Interviewer: How does a small protein grip a site where exposed aromatic rings lie among acidic side chains and polar loops? That is the problem posed by this flavodoxin-like domain-containing protein from Companilactobacillus.

The target sequence is: MKTLIVYYSKTGVVDKMAHFISTKLGDVVLYRIQTVHTYASGMYDAWDQAQVEIADNQMPELAGTLPNLDDYDNIIIGGPVWGFNPSNPILSYVRQNDFSNKNILAFWTYYDHDEKYASALHREVPTFNPKNGLELSMSLMDNDKLLNQNVDKWLQEGKFN

The starting 63-residue minibinder is: MSEELLEFIKKVVKESYEELKKGGSIYKILKRHGAKDVKEAYIALIYYVRKNHPEIKLKPNID

Modelled complex:
């Protein structure tokens, strides 16, 4: 089974987790989503940019050539929580791709709180089952033993390994 | 933002100043204070703190 890890990472936190998850898998390709317009490094300016996109109902344009999903049976969608939702780049990606007949896992990173990411992603990607999500708090990501245990369980339950 | 929301946010920031300065969860603070609409209050708190309390370095979910 060939697995695609498709993810967005503004600060590199999700990128680090995507690479860590990939070490648990055999036939895996990583694809880091890039946006045509780069978000500001400062949190408040990036927040403002994201809020404008939401208010305009205009998700960011994605750069480069996206992977052909026909090549993959297994898809892992990774991104940070923005506000209470998937990040705007993840929303842009999932809205322009068809995930029919794919096995889907998702993971997301957050600093403050997450209650709604799984349900929001399910609304955008109906084939994603919210129980197949992995919540990655900053404290969990800093605990190597617990991180390993949670990732291993999540991949095993999703039948990705 | 409405006058009612602004007065609510002022109260929250005043009562939770030290917790916010230590990087405490905006979400949990707002829930504890009884925010009527947590998403609206979250956004309002960020803009209020940015304008009025630049010494508080919030870390909202935008990482």
């Amino acid at each position: 089974m060939k697995t695609l890890i498709v993810y967005y990472s503004k600060t590199g936190v999700v990128d680090k987790m995507a690479h860590f998850i990939s070490t648990k898998l055999g036939d895996v390709v990583l694809y880091r989503i890039q946006t045509v317009h780069t978000y500001a490094s400062g949190m408040y300016d990036a927040w403002d940019q994201a809020q404008v996109e939401i208010a305009d109902n205009q998700m960011p344009e994605l750069a480069g050539t996206l992977p052909n999903l026909d090549d993959y049976d297994n898809i892992i969608i990774g991104g940070p929580v923005w506000g209470f939702n998937p990040s705007n780049p993840i929303l842009s990606y999932v809205r322009q791709n068809d995930f029919s007949n794919k096995n889907i896992l998702a993971f997301w990173t957050y600093y403050d709180h997450d209650e709604k990411y799984a349900s929001a992603l399910h609304r955008e990607v109906p084939t994603f089952n919210p129980k197949n999500g992995l919540e990655l708090s900053m404290s969990l990501m800093d605990n190597d033993k617990l991180l390993n245990q949670n990732v291993d369980k999540w991949l095993q339950e999703g039948k990705f390994n | 933002m409405s006058e009612e929301l602004l007065e609510f946010i002022k109260k929250v920031v005043k009562e939770s100043y030290e917790e916010l300065k230590k990087g405490g969860s905006i979400y949990k603070i707002l829930k504890r204070h009884g925010a009527k609409d947590v998403k609206e209050a979250y956004i309002a708190l960020i803009y209020y703190v940015r304008k009025n309390h630049p010494e508080i370095k919030l870390k909202p979910n935008i990482d």

Designer: All structures and binding effects here are computed, not measured. The binder's third helix lies against the target's Y44, W47 and F84, its second helix meets the target loop around D112, and its tail runs past the target's W82 to T11. Each step makes substitutions in the incumbent, the best binder so far.

Interviewer: How would binding shift if the binder took on P60L?

Designer: It would probably strengthen greatly. In the binder's tail, proline touches only the target's W47, while leucine also reaches M43 and Y44. The longer side chain plausibly buries more of this hydrophobic patch, outweighing lost contacts elsewhere with the target's Y44 and D48. The incumbent now carries L60.

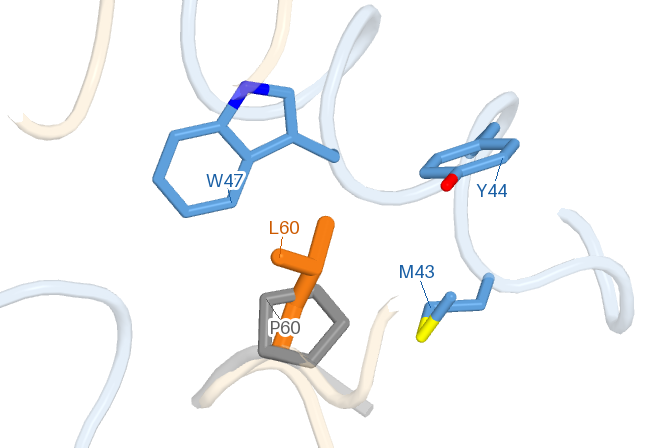
P60L beside the target's M43, Y44 and W47, with the old side chain gray, the new one orange and target residues blue. Here and below, any dashes link polar atoms that lie close in one sampled model; only those that persist from model to model count as bonds in the text.

Interviewer: Is I62F likely to strengthen binding?

Designer: Yes, likely. Isoleucine at this tail position sits among the target's M43, A46, W47 and W82. Phenylalanine gives up M43, keeps the others and extends to A50 and K10, with a backbone hydrogen bond to K10. A broad ring seems to suit this tryptophan-lined spot. F62 is carried forward.

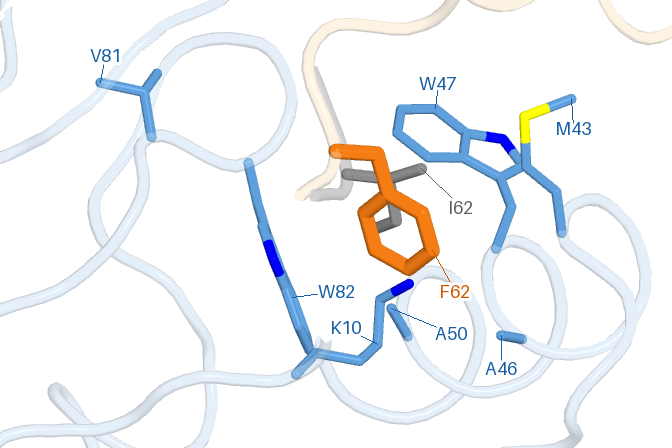
I62F with the target's K10, A46, W47, A50 and W82.

Interviewer: Up, down or flat: how does D63E affect binding?

Designer: Flat, by prediction. The binder's terminal residue trades a backbone hydrogen bond to the target's W82 for main-chain and side-chain bonds to T11. The charge is unchanged, and the exchange appears even. The incumbent keeps D63.

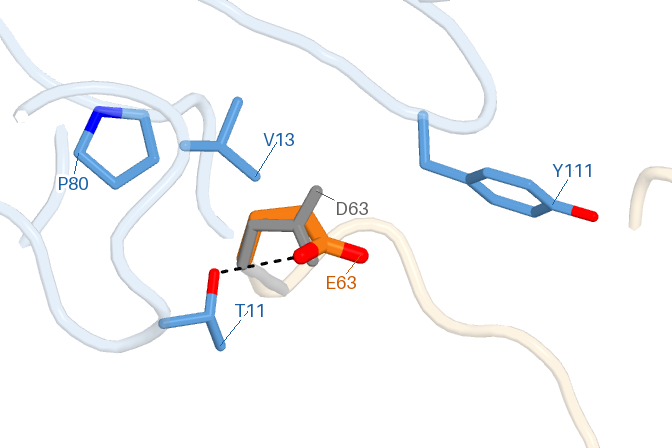
D63E near the target's T11, V13 and P80.

Interviewer: What would Y27V, Y42F, I46E and L58M do together?

Designer: They would likely weaken binding sharply. In the second helix, V27 lacks tyrosine's hydrogen bond to the target's E115. In the third, F42 loses the target's H113, and E46 swaps hydrophobic contact with Y44 and W47 for a hydrogen bond to W47, bringing its charge close to the target's D48. M58, in the tail, only grazes the target's Y44. Charge repulsion may contribute, but no single substitution can be blamed. The incumbent stays.

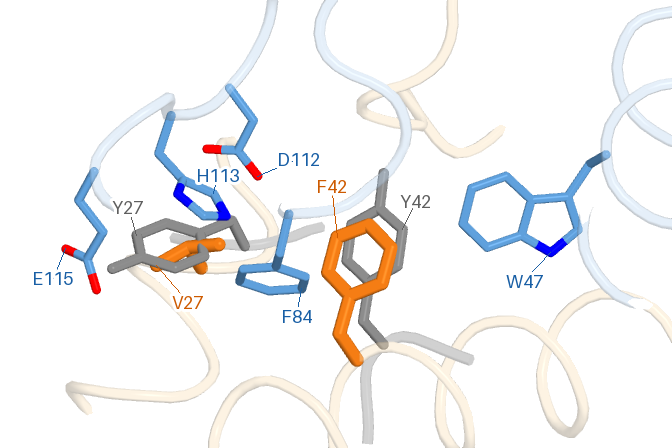
Y27V and Y42F with the target's W47, F84, H113 and E115.

Interviewer: Are Y27E, V38L, K59L and L60V likely to strengthen binding?

Designer: No, they probably weaken it a great deal. E27 loses the hydrogen bond to the target's E115 and puts a negative charge beside both E115 and D112. L38, L59 and V60 keep their predecessors' target partners: F84, Y111, and M43 with W47, respectively. Repulsion is the visible suspect, though it is not isolated. The set is dropped.

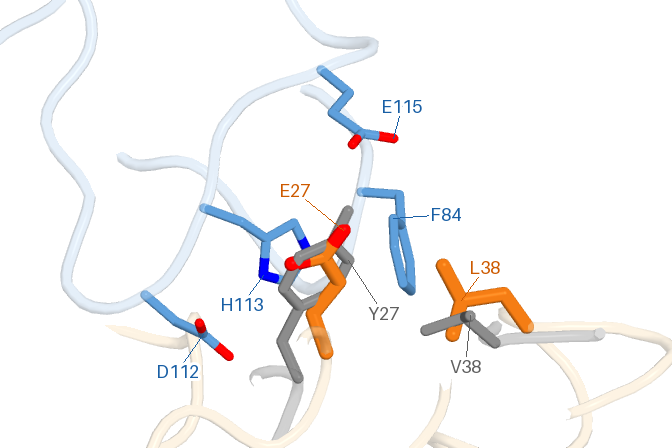
Y27E and V38L with the target's F84, D112, H113 and E115.

Interviewer: Up, down or flat for F62L?

Designer: Down, in the prediction. Leucine returns to the target residues that isoleucine touched, regaining M43 but losing A50 and K10. Both aliphatic residues trail phenylalanine, which suggests that the ring's reach matters beyond simple hydrophobicity. F62 stays.

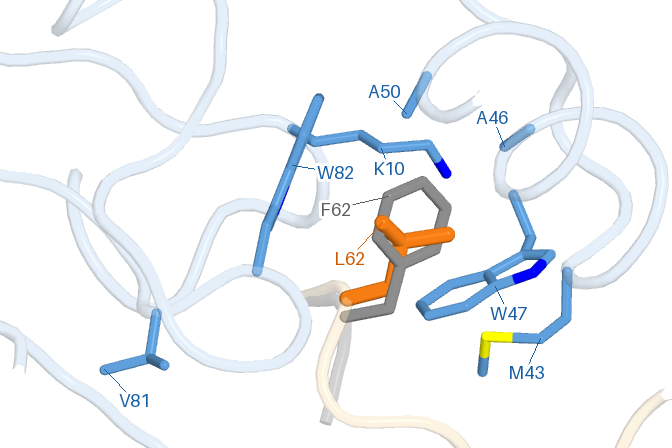
F62L among the target's K10, M43, A46, W47, A50 and W82.

Interviewer: How would binding shift with N61R?

Designer: It would likely weaken greatly. This tail asparagine hydrogen-bonds to the target's backbone at G83, Y111 and H113, and its own main chain pairs with G83. Arginine loses all of that and merely rests against Y111. A short amide can donate and accept hydrogen bonds in a tight space, where arginine is probably too long. N61 stays.

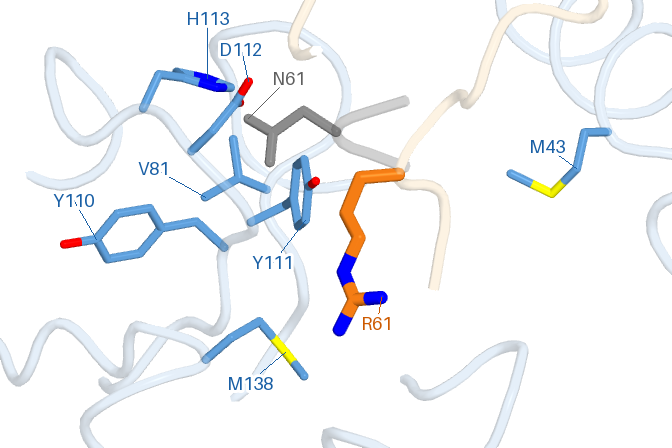
N61R with the target's V81, Y111, D112 and H113.

Interviewer: Is the combination G23W, S25H, K39W and D63L likely to help?

Designer: No, it probably weakens binding severely. In the loop before the second helix, W23 keeps a backbone bond to the target's Y111, but H25 loses serine's hydrogen bond to D112. W39 touches the target's F84 and K116, and L63 trades its bond to W82 for contact with Y111 and M138. Meanwhile the binder's Y42 loses the target's W47. The added bulk may disturb the fit, and the incumbent stands.

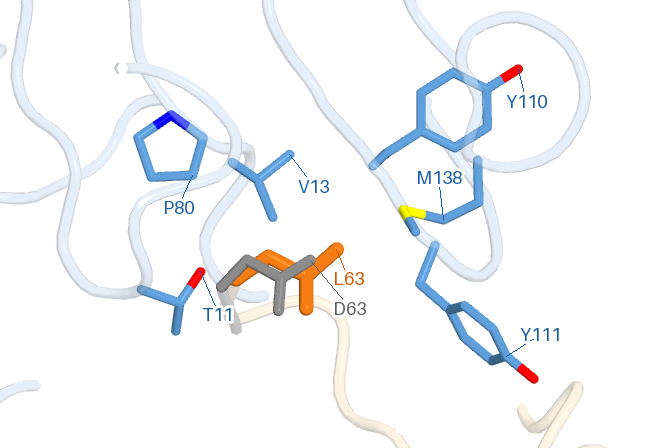
D63L near the target's T11, Y111 and M138.

Interviewer: Up, down or flat for K39S?

Designer: The prediction is down. Lysine, in the third helix, lies against the target's F84. Serine gives that up and hydrogen-bonds to the target's K116, which apparently is not enough compensation. The incumbent keeps K39.

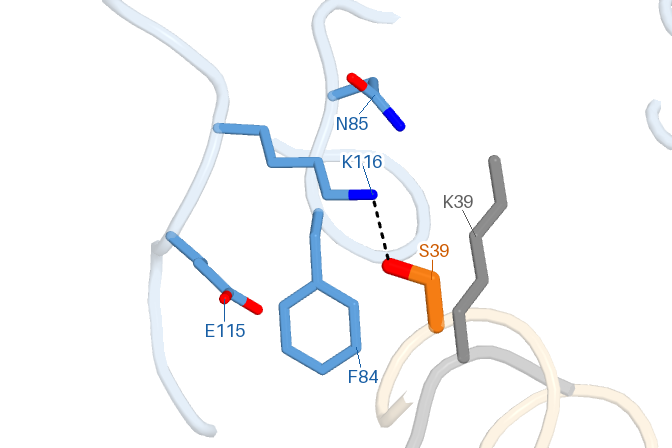
K39S with the target's F84, N85 and K116.

Interviewer: How would binding respond to Y27Q?

Designer: It would likely weaken. Glutamine still touches the target's F84 and H113, and gains hydrogen bonds involving D112 and the H113 backbone, but loses tyrosine's contact and hydrogen bond with E115. A flexible amide seems a poor replacement for a flat ring with a polar tip. Y27 stays.

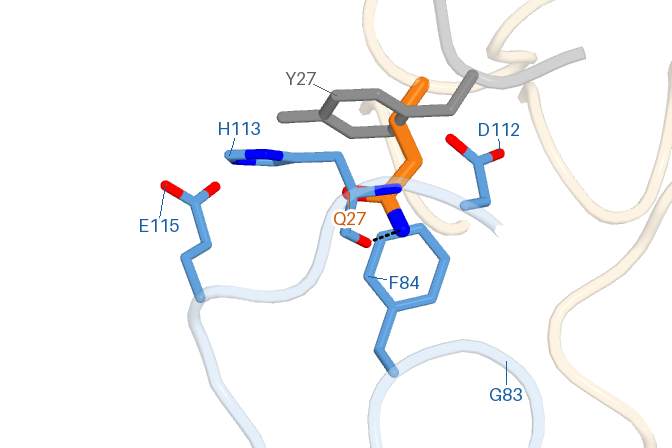
Y27Q with the target's F84, D112, H113 and E115.

Interviewer: Is Y27R likely to strengthen binding?

Designer: No, it probably weakens it. A positive charge looks attractive beside the target's D112 and E115, but arginine forms no salt bridge in this model. It bonds to the H113 backbone and, like glutamine, loses E115. The incumbent is unchanged.

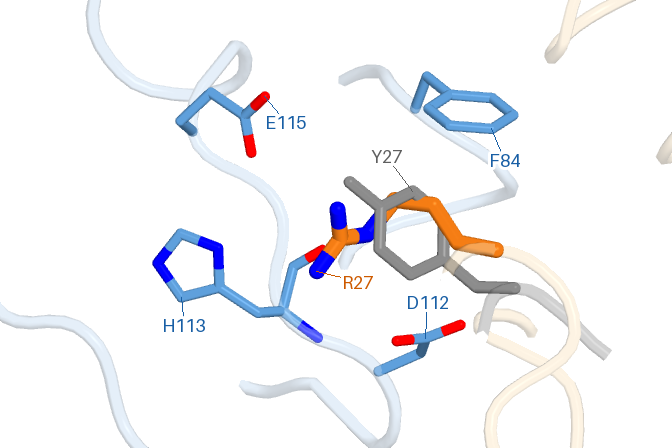
Y27R beside the target's F84, D112, H113 and E115.

Interviewer: Up, down or flat for R50H?

Designer: Flat, as modelled. Histidine keeps the third helix in contact with the target's Y44 but drops arginine's salt bridges to D45 and D48. Those may be worth little, as charge pairs often are when water competes for them. With nothing gained, R50 stays.

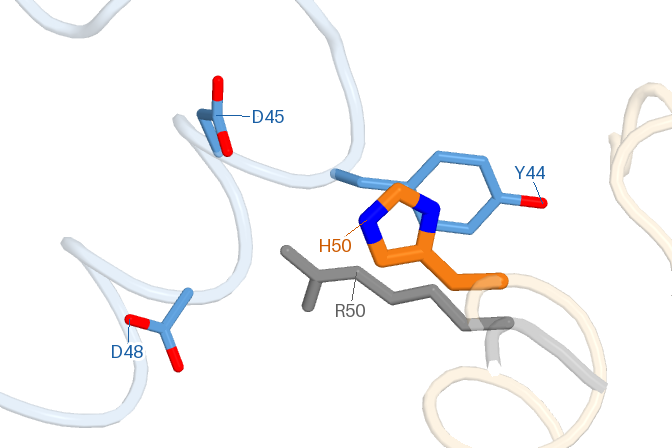
R50H with the target's Y44, D45 and D48.

Interviewer: How would binding shift with V38I, K39D, I43V and D63E?

Designer: It would probably strengthen. I38 keeps contact with the target's F84, and V43, like isoleucine, only brushes W47 and Q51. D39 leaves F84 but hydrogen-bonds to the target's N85 and forms a salt bridge with K116. E63 bonds to the target's T11 and touches M138. Replacing a positive charge near K116 with a negative one is an appealing explanation, especially as D63E alone looked neutral, but K39D is never tried separately. All four enter the incumbent.

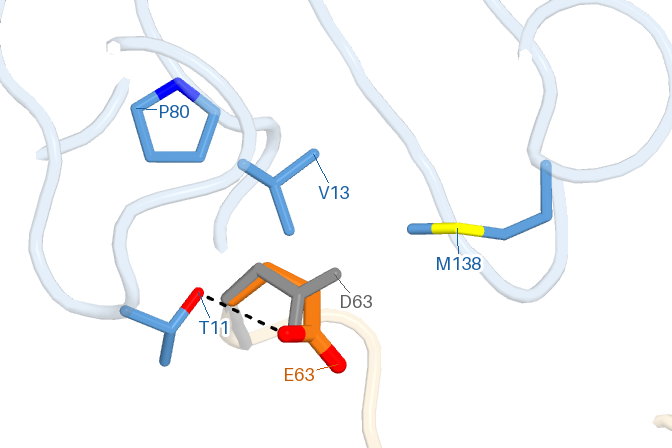
D63E with the target's T11, V13, P80 and M138.

Interviewer: On this new background, is Y27R likely to help?

Designer: No, it probably weakens binding. This time arginine does form a salt bridge with the target's E115, and it keeps F84 and H113, yet it still trails tyrosine. I infer that the ring's fit matters more than complementary charge. Y27 remains.

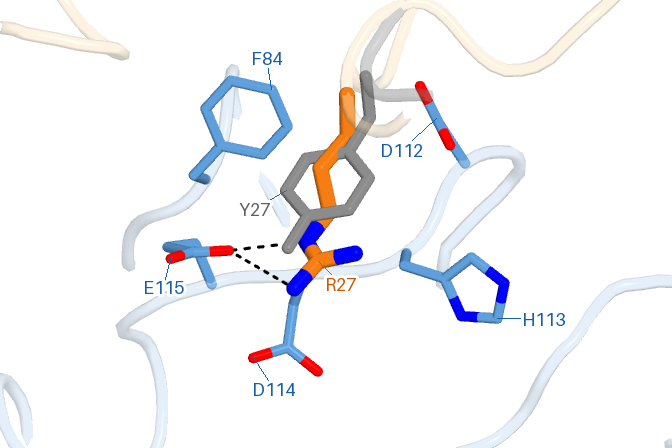
Y27R with the target's F84, H113, D114 and E115.

Interviewer: Up, down or flat for D39H, Y42Q, R50G and K59M?

Designer: Far down, by prediction. H39 touches the target's F84 but loses N85 and K116. Q42 keeps F84 while losing W47 and G83. G50 gives up the salt bridge to the target's D48 and nearly all contact with Y44, and M59 hardly reaches Y111. The interface thins in several places at once, so the blame cannot be divided. The incumbent holds.

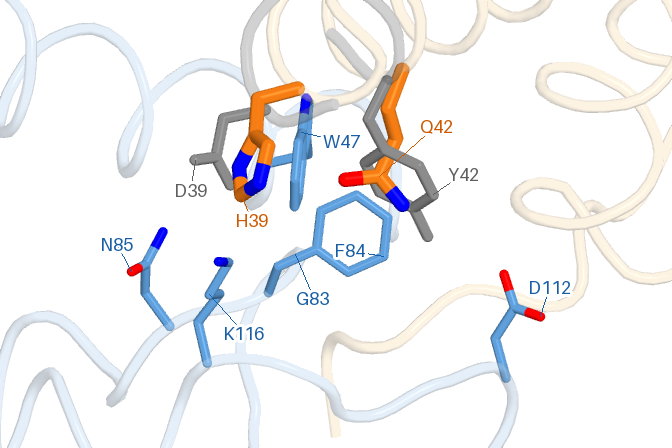
D39H and Y42Q with the target's W47, G83, F84, N85 and K116.

Interviewer: What would D39T, Y42W, N61Y and E63D do to binding?

Designer: They would likely weaken it greatly. T39 hydrogen-bonds to the target's K116 without a salt bridge, and W42 keeps tyrosine's partners. Y61 moves toward the target's P80, T109 and Y110, abandoning asparagine's backbone bonds. D63 gains hydrogen bonds along the target's S9 to V14, yet these do not rescue the design. Losing N61 is a plausible cause given the N61R result, though it is not isolated here. None is kept.

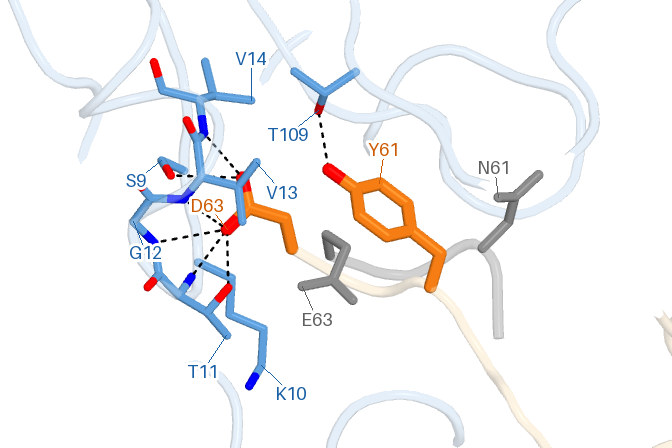
E63D and N61Y with the target's S9, T11, G12, V13, V14 and T109.

Interviewer: Are S25A, Y42F, L60E and F62R likely to strengthen binding?

Designer: No, they probably weaken it greatly. The model cannot place this variant reliably, so its contacts are unknown. Alanine lacks the hydroxyl that bonded to the target's D112, and F42 also loses a hydroxyl. Positions 60 and 62 become charged where hydrophobic side chains covered the target's W47, which could be costly. The incumbent stays.

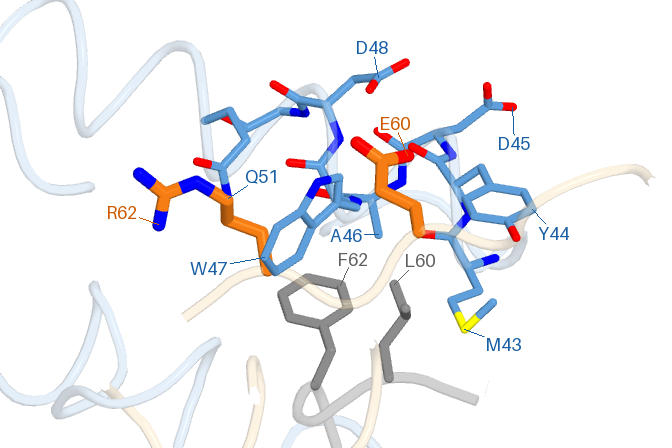
F62R and L60E laid onto the earlier design's pose, with the target's M43, Y44, A46, W47 and D48.

Interviewer: Which design comes out best overall?

Designer: The one carrying V38I, K39D, I43V, P60L, I62F and D63E. It is predicted to bind far better than the start, and its modelled interface is confident.

Its sequence is: MSEELLEFIKKVVKESYEELKKGGSIYKILKRHGAKDIDEAYVALIYYVRKNHPEIKLKLNFE

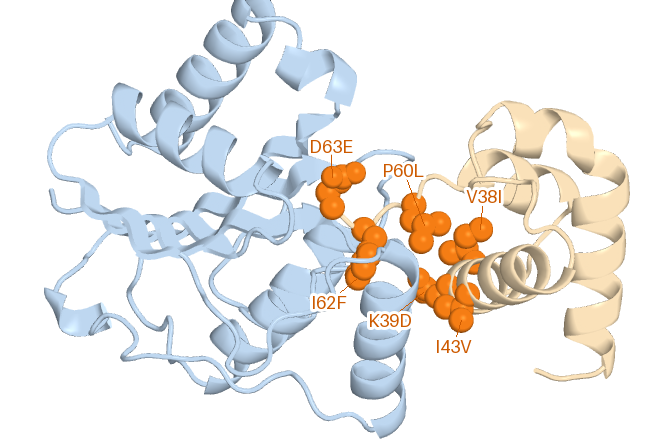
The final complex, with the target pale blue, the binder pale orange and side chains that differ from the start as orange spheres.

Interviewer: So what does this target want from a binder?

Designer: The predictions favor a tail with leucine at 60 against the target's M43 and W47, asparagine at 61 bonding to the target's backbone, and phenylalanine at 62 beside W47 and W82. They also favor tyrosine at 27, against the target's F84, H113 and E115. Single substitutions support each of these.

With less direct evidence, they favor aspartate at 39 near the target's K116, serine at 25 near D112, tyrosine at 42 and hydrophobic residues at 38 and 46. Position 50 tolerates histidine, and 63 takes either acid. Avoid bulky replacements for N61, aliphatic ones for F62, and glutamine or arginine at 27. Acids facing the target's D48, D112 or E115, and charges at 60 and 62, also look unfavorable, although they appear only in combinations.